# Tuning a helical minibinder against a probable transaldolase

The site posed a mixed chemical problem: leucine, methionine and alanine lay among charged side chains and exposed backbone, so a binder had to cover nonpolar surface while satisfying the polar groups around it. The target was a probable transaldolase from *Methanococcus vannielii*, and the binder was a 67-residue helical minibinder. Every structure and binding outcome here was predicted by computation, not measured.

Target sequence: MKFFLDTANVEKIKEFNALGLVDGVTTNPSLIKKEGRDFYEVIKEICSIVKGPVSAEVIALDAEGMIKEAKELVKIAENVVIKIPMTKEGMKAVNILSKEGIKTNVTLIFSANQALLAAKAGATYVSPFVGRLDDIGQDGLLLISEIMQIFSAYGIETEVIVASVRHPIHVTESAKMGADVATIPFDVLDKLFNHSLTDIGIEKFLADWDAHLKR

Starting binder: MELPEKNRRLLEKLMRSFYYVYRVLGAEEAERELREMLLFFLERRYGEGDYDEIIEEFMERFRRYVQ

Co-folded model of the target and the binder:
Amino acid sequence: MKFFLDTANVEKIKEFNALGLVDGVTTNPSLIKKEGRDFYEVIKEICSIVKGPVSAEVIALDAEGMIKEAKELVKIAENVVIKIPMTKEGMKAVNILSKEGIKTNVTLIFSANQALLAAKAGATYVSPFVGRLDDIGQDGLLLISEIMQIFSAYGIETEVIVASVRHPIHVTESAKMGADVATIPFDVLDKLFNHSLTDIGIEKFLADWDAHLKR
Amino acid sequence: MELPEKNRRLLEKLMRSFYYVYRVLGAEEAERELREMLLFFLERRYGEGDYDEIIEEFMERFRRYVQ
């Protein structure tokens, strides 16, 4: 499983990239707003740090506007992937961009049918959301299972990015299902390091070593 | 039966995609559904035939995988 970082925070991207943990980055309008930086400048800086795919989301709601924005965004760097919401206008844009060799990531997917439509339109990635389904009492991991079954059975090459990741279990279970990528907020990625038995083990070793030094 | 490496990798992904069916619905349901999907995959690519050997290979892999 590849790890993407779901943020526009350049300092966090540098931190986790220095550990070899960043195979790509996904951004969205809310994440860009959080940083209070110019959109094109922050995407350019991220692309200079990360060699893998960097998703940048279009703002236009119509296919023509989406395509116009996408063609400007891809000028930033070779590793830019155009993030497009799951709508009929979005799928018109995905189909045209795909025929021009521009990579796309279809976001806001909440059903296997939406993932299948995005794949048929020519998406490079689909980003089904887990945590938001969990919030309304649906099992978001079941959506990942359904998509992986369909895509594997038909040999669909569109990669699955598990999105709306909120808990380490979302990463573990998605990896066991064979999902291609997880895009992870940096606060959740920090949680992947943590285990109480690791902390207890370190405390034990340091106490034993201090006792050894005072022998 | 000897499969192209690409198709063997797709069967592996298909097998792994049933991990969560096993977790939610149990071994009996997951194994029944996986067998059906393995047969569907093979028949779609190679037509009607006897796939029991390759299906049992992936069923044994699945059982080990979910333990």

Each mutant was built from, and compared with, the incumbent, the best design up to that point.

## 1. K13Q and Y65W

In the binder, Lys13 (helix 1) formed a salt bridge with target Asp180, while Tyr65 (helix 3) lay against target Lys176 and hydrogen-bonded to its backbone. The mutant ranked worse and was dropped. Gln13 only grazed target Ser152 and Met177, and Trp65 kept the packing without the hydrogen bond. Either lost polar link could have been responsible.

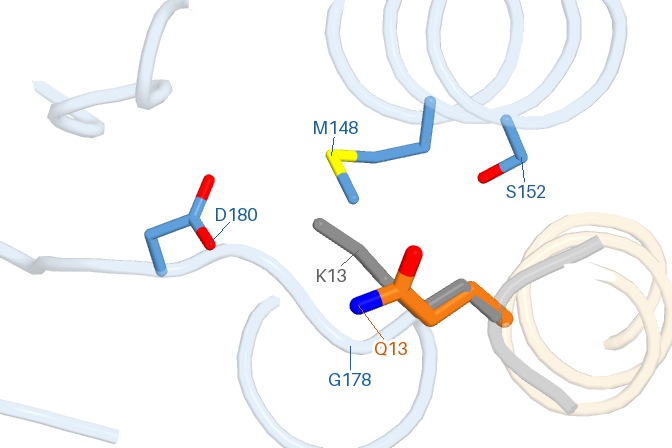
K13Q near target Ser152 and Asp180, with the old side chain gray, the new one orange and target residues blue. The close-ups each come from a single predicted structure, whose polar contacts are dashed; a bond that most other predictions lack is treated as absent in the text.

## 2. R16M and R23K

On binder helix 1, Arg16 hydrogen-bonded to the backbone of target Ala175, and Arg23 paired with target Glu173 but sat near the positive Lys176. Computed binding went up, making this the incumbent. Met16 rested on target Gly178, and Lys23 kept the salt bridge without the close like charge. The new packing, reduced repulsion or both may have outweighed binder Tyr19 losing its hydrogen bond to target Lys176.

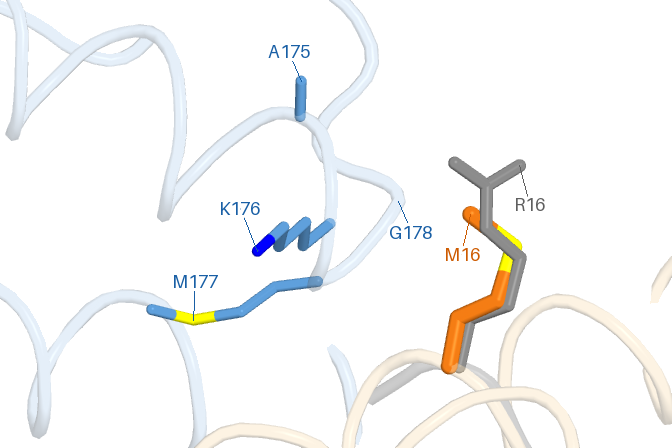
R16M beside target Ala175, Lys176, Met177 and Gly178.

## 3. K6D, R44A and Y65R

Binder Lys6 (helix 1) paired with target Glu157, Arg44 (helix 2) leaned on target Tyr154, and Tyr65 held target Lys176. The mutant ranked far worse and was discarded. It could not be placed reliably, leaving its contacts unknown. Charge repulsion was a plausible cause, since an acid would have faced Glu157 and an arginine Lys176.

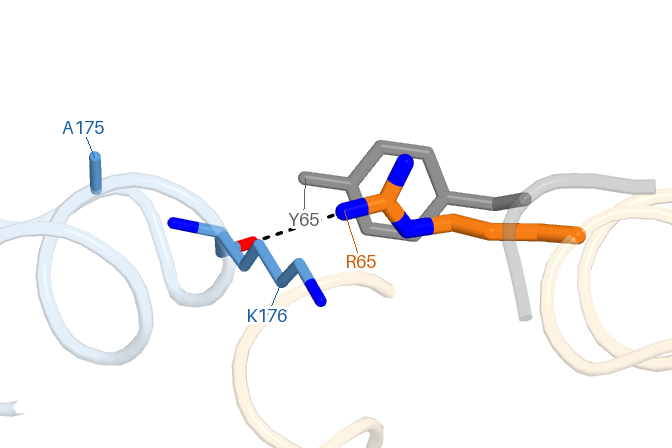
Y65R with target Ala175 and Lys176.

## 4. M16R, R44L and R45H

Binder Met16 touched target Gly178; on helix 2, Arg44 met target Tyr154 and Arg45 hydrogen-bonded to the backbone of target Ala153. Computed binding went down sharply, so the incumbent stayed. Leu44 and His45 preserved their positions' contacts, Arg16 and Tyr19 regained their original hydrogen bonds, and binder Tyr20 lost its packing against target Ser145. These shifts did not explain so large a drop.

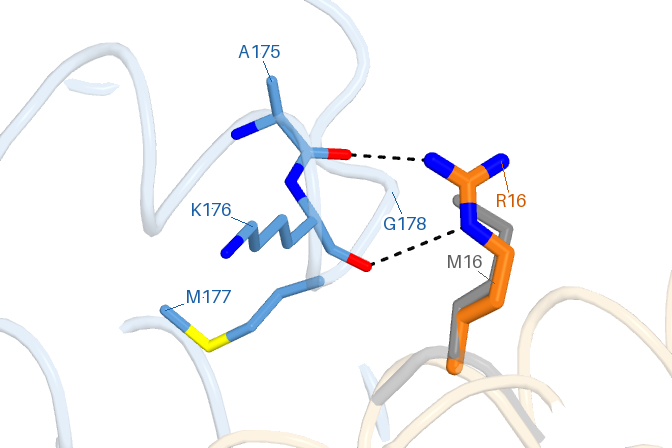
M16R alongside target residues Ala175 to Gly178.

## 5. F18L and F40D

Binder Phe18 (helix 1) covered target Gln149, and Phe40 (helix 2) covered target Ala153 and Tyr154. The pair of mutations was expected to hurt greatly and was not kept. Leu18 still reached Gln149, but Asp40 made no lasting contact, and binder Tyr65 lost its packing. Binder Met37 and Arg44 gained contacts, yet these probably could not make up for the missing rings.

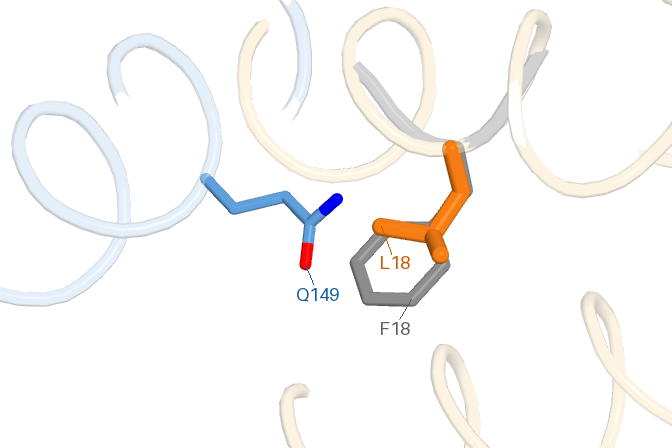
F18L next to target Gln149.

## 6. S17A

Binder Ser17, in helix 1, sat against target Met148 and Gln149 and made a backbone hydrogen bond to target Ser145. With alanine there, the design ranked better and became the incumbent. Ala17 had the same partners, so its contacts alone did not explain the gain. A methyl group may have suited this close fit better than a hydroxyl, which is costly to strip of water.

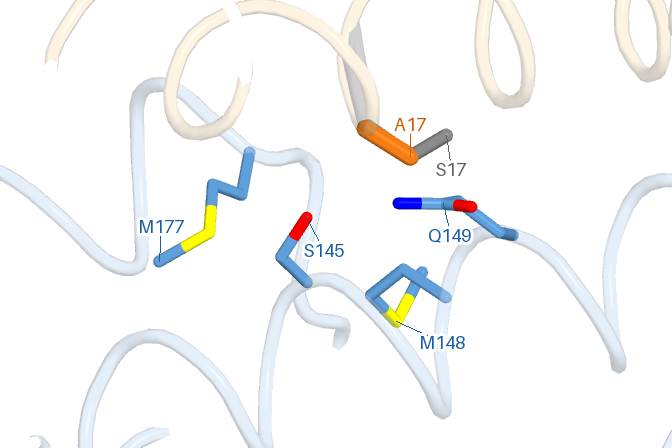
S17A among target Ser145, Met148, Gln149 and Met177.

## 7. A17Q and V21N

Binder Ala17 nestled against target Met148 and Gln149, while Val21, one turn along, brushed target Ser145 and Gln149. Computed binding went far down, and both mutations were rejected. No dependable complex emerged. Glutamine may have been too large for position 17, although its effect was not separated from that of Asn21.

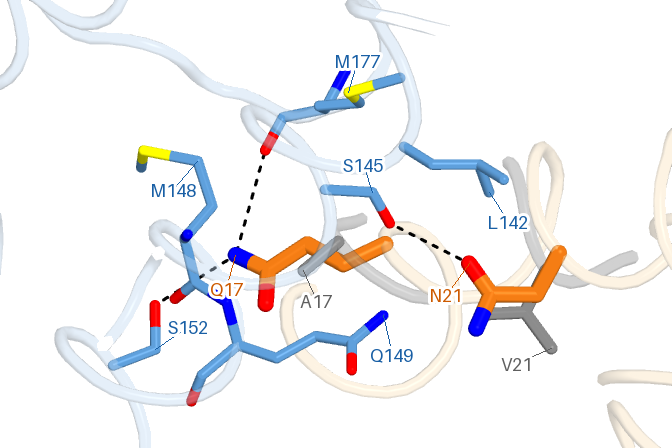
A17Q and V21N with target Ser145, Met148 and Gln149.

## 8. Y20I

Tyr20, on binder helix 1, hydrogen-bonded to target Asp139 and lay across that residue and the target's Leu141, Leu142 and Met177. This single mutant ranked far worse, so tyrosine remained. The prediction gave no trustworthy binding position. Short, branched isoleucine probably could not span the nonpolar patch, and it had no polar group to offer Asp139.

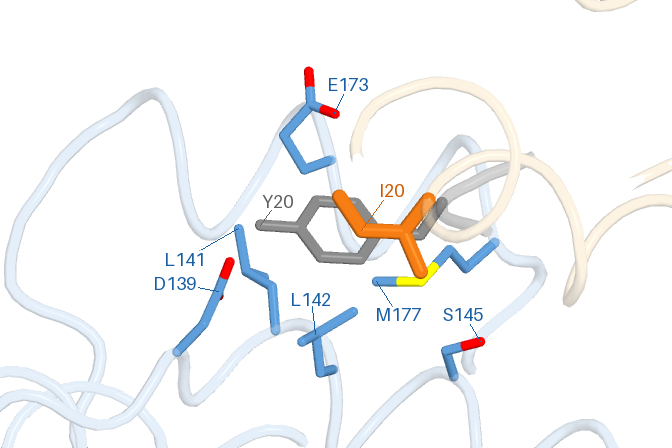
Y20I facing target Asp139, Leu141, Leu142 and Met177.

## 9. L14I and R44K

In the incumbent, Leu14 (helix 1) contacted target Gln149 and Ser152, and Arg44 contacted target Tyr154. Together the mutations were expected to hurt, and neither was retained. Ile14 shifted to target Ser152 and Ala153, Lys44 stayed on Tyr154, and binder Met37 picked up Ala153. Altered packing or isoleucine's weaker preference for helices may have contributed.

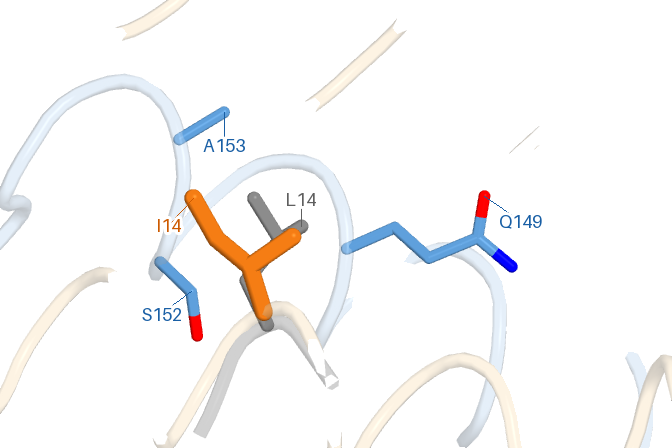
L14I near target Gln149, Ser152 and Ala153.

## 10. L25K, F40H and R44L

Binder Leu25 (helix 1) had no persistent target partner, whereas Phe40 and Arg44 both lay against target Tyr154. Computed binding went up, and all three mutations were carried forward. His40 hydrogen-bonded to Tyr154, Leu44 maintained the packing, and Lys25 stayed off the interface. Giving that tyrosine both a polar and a nonpolar partner may have helped, though no mutation was tested alone.

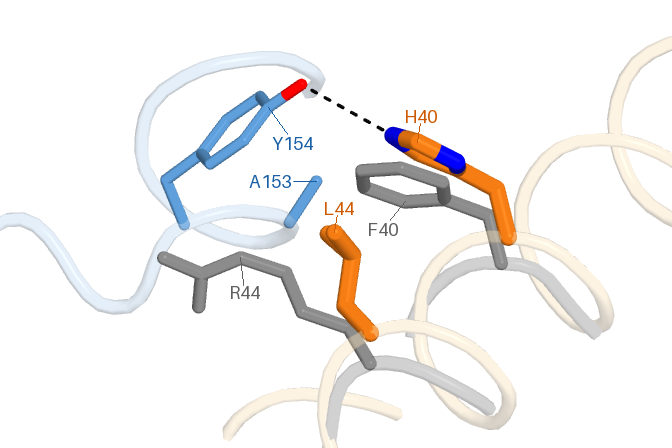
F40H and R44L beside target Ala153 and Tyr154.

## 11. Y20L, M37Y and F41V

Binder Tyr20 linked target Asp139 with the nonpolar patch. On binder helix 2, Met37 skimmed target Gln149 and Ala153, and Phe41 pressed on target Ala153. The mutant ranked far worse and was set aside, with no reliable placement. Losing Tyr20 was a likely contributor, given Y20I, but the helix 2 changes could also have mattered.

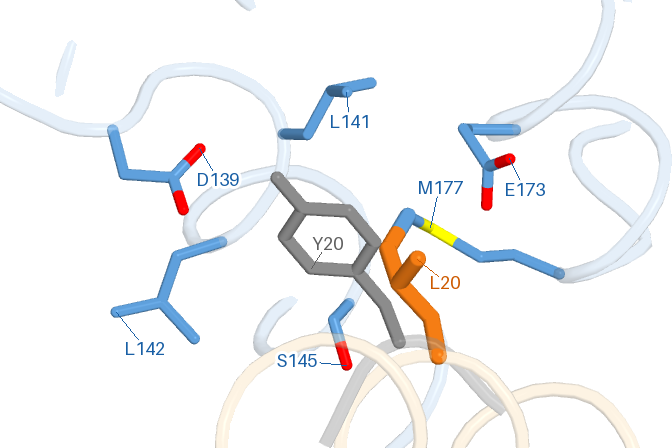
Y20L with target Asp139, Leu141, Leu142 and Met177.

## 12. K13S, A17M and Y20R

Along binder helix 1, Lys13 paired with target Asp180, Ala17 fitted against target Met148 and Gln149, and Tyr20 bonded to target Asp139. Computed binding went down steeply, leaving the incumbent in place. The complex was too uncertain for contacts to be read. A lost salt bridge, crowding at 17 and the missing ring were all possible causes.

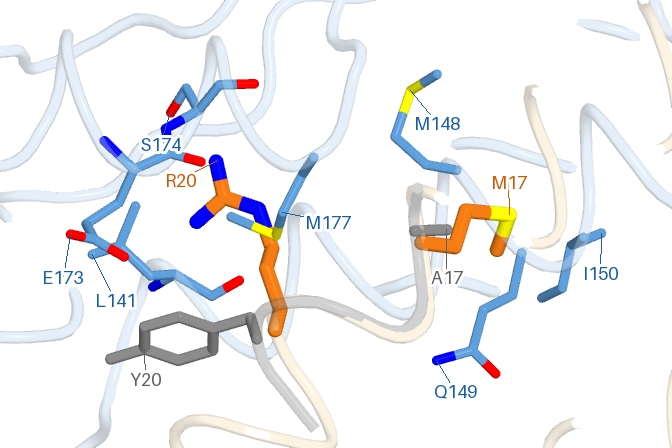
Y20R and A17M, laid onto the earlier design's pose, near target Leu141, Met148, Gln149 and Met177.

## 13. K23V and Y65M

Binder Lys23 made a salt bridge with target Glu173, and Tyr65 hydrogen-bonded to the backbone of target Lys176. These mutations were expected to hurt badly and were dropped. Neither Val23 nor Met65 kept a stable hold on the target. Two polar anchors had apparently been lost with no packing gained in return.

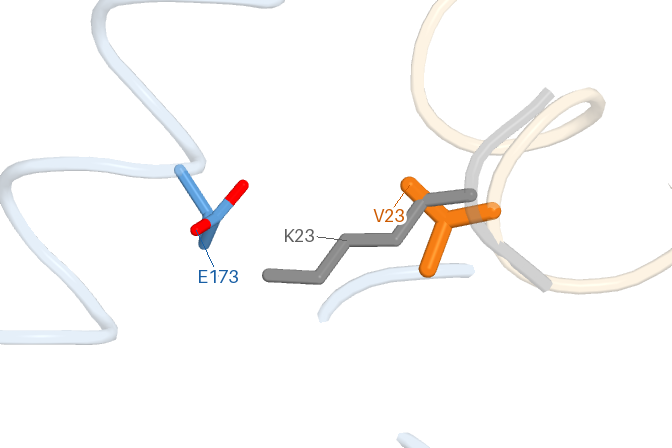
K23V opposite target Glu173.

## 14. K13F, A17Y and Y20W

Aromatic side chains replaced binder Lys13, the partner of target Asp180; Ala17, beside target Met148; and Tyr20, bonded to target Asp139. The mutant ranked far worse than the incumbent, which was retained. No credible bound arrangement was found. The added bulk, particularly at 17, may have kept helix 1 from seating.

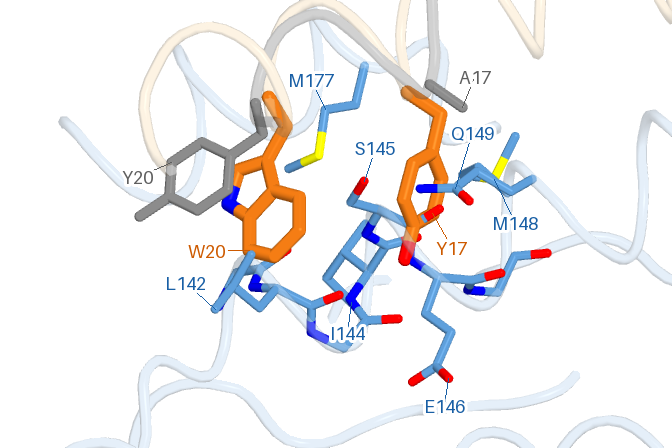
Y20W and A17Y, overlaid on the earlier design's pose, with target Leu141 to Gln149 and Met177.

## 15. Y20K

Binder Tyr20 still engaged target Asp139, Leu141, Leu142 and Met177. With lysine, computed binding went down, and the mutation was not adopted. Lys20 reached the same nonpolar residues and formed salt bridges with target Asp139 and Glu173, but binder Tyr19 and Lys23 lost their polar links to Glu173. Its long chain seemed to mimic tyrosine in part while competing with its neighbours.

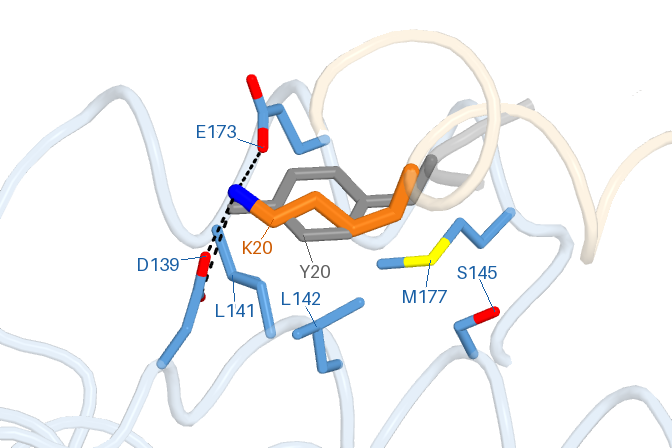
Y20K among target Asp139, Leu141, Leu142, Glu173 and Met177.

## 16. F18S

The ring of binder Phe18 rested on target Gln149. The serine mutant ranked worse, so phenylalanine stayed. Ser18 and binder Glu33 both hydrogen-bonded to Gln149, and binder Met37 moved against it. Hydrogen bonds that must compete with water were probably worth less than the ring's broad surface.

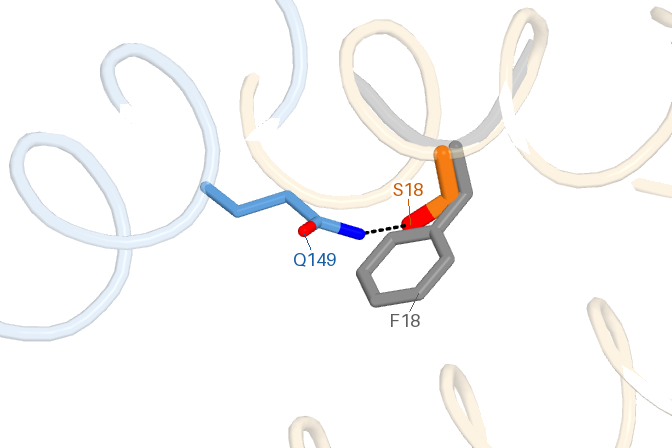
F18S beside target Gln149.

## What this target wanted from a binder

The best design was mutant 10, which carried R16M, S17A, R23K, L25K, F40H and R44L. It ranked far better than the start, and its interface was predicted with confidence.

Final binder: MELPEKNRRLLEKLMMAFYYVYKVKGAEEAERELREMLLHFLELRYGEGDYDEIIEEFMERFRRYVQ

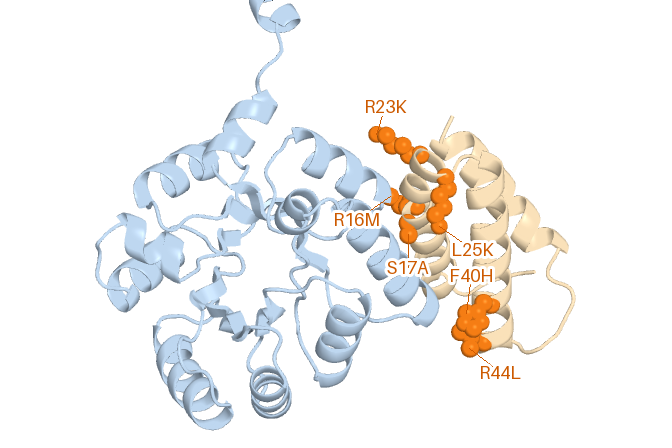
The final complex, with the target pale blue, the binder pale orange and side chains that differ from the start as orange spheres.

Binder helix 1 carried most of the modelled interface. The predictions favored tyrosine at 20, joining target Asp139 to the Leu141, Leu142 and Met177 patch; small alanine at 17; and phenylalanine at 18, over target Gln149. Single mutations supported each preference.

Evidence elsewhere came from combined mutations. The predictions favored lysines at 13 and 23 for target Asp180 and Glu173, methionine at 16 for target Gly178, and tyrosine at 65 for the backbone of target Lys176. On helix 2, they favored histidine at 40 with leucine at 44 around target Tyr154, while binder Phe41 and Arg45 held target Ala153.

They disfavored designs that replaced Tyr20, put bulk at 17, introduced acids at 6 or 40, or removed the outer polar anchors. New hydrogen bonds and salt bridges did not ensure better predicted binding when they cost existing packing or displaced a neighbour.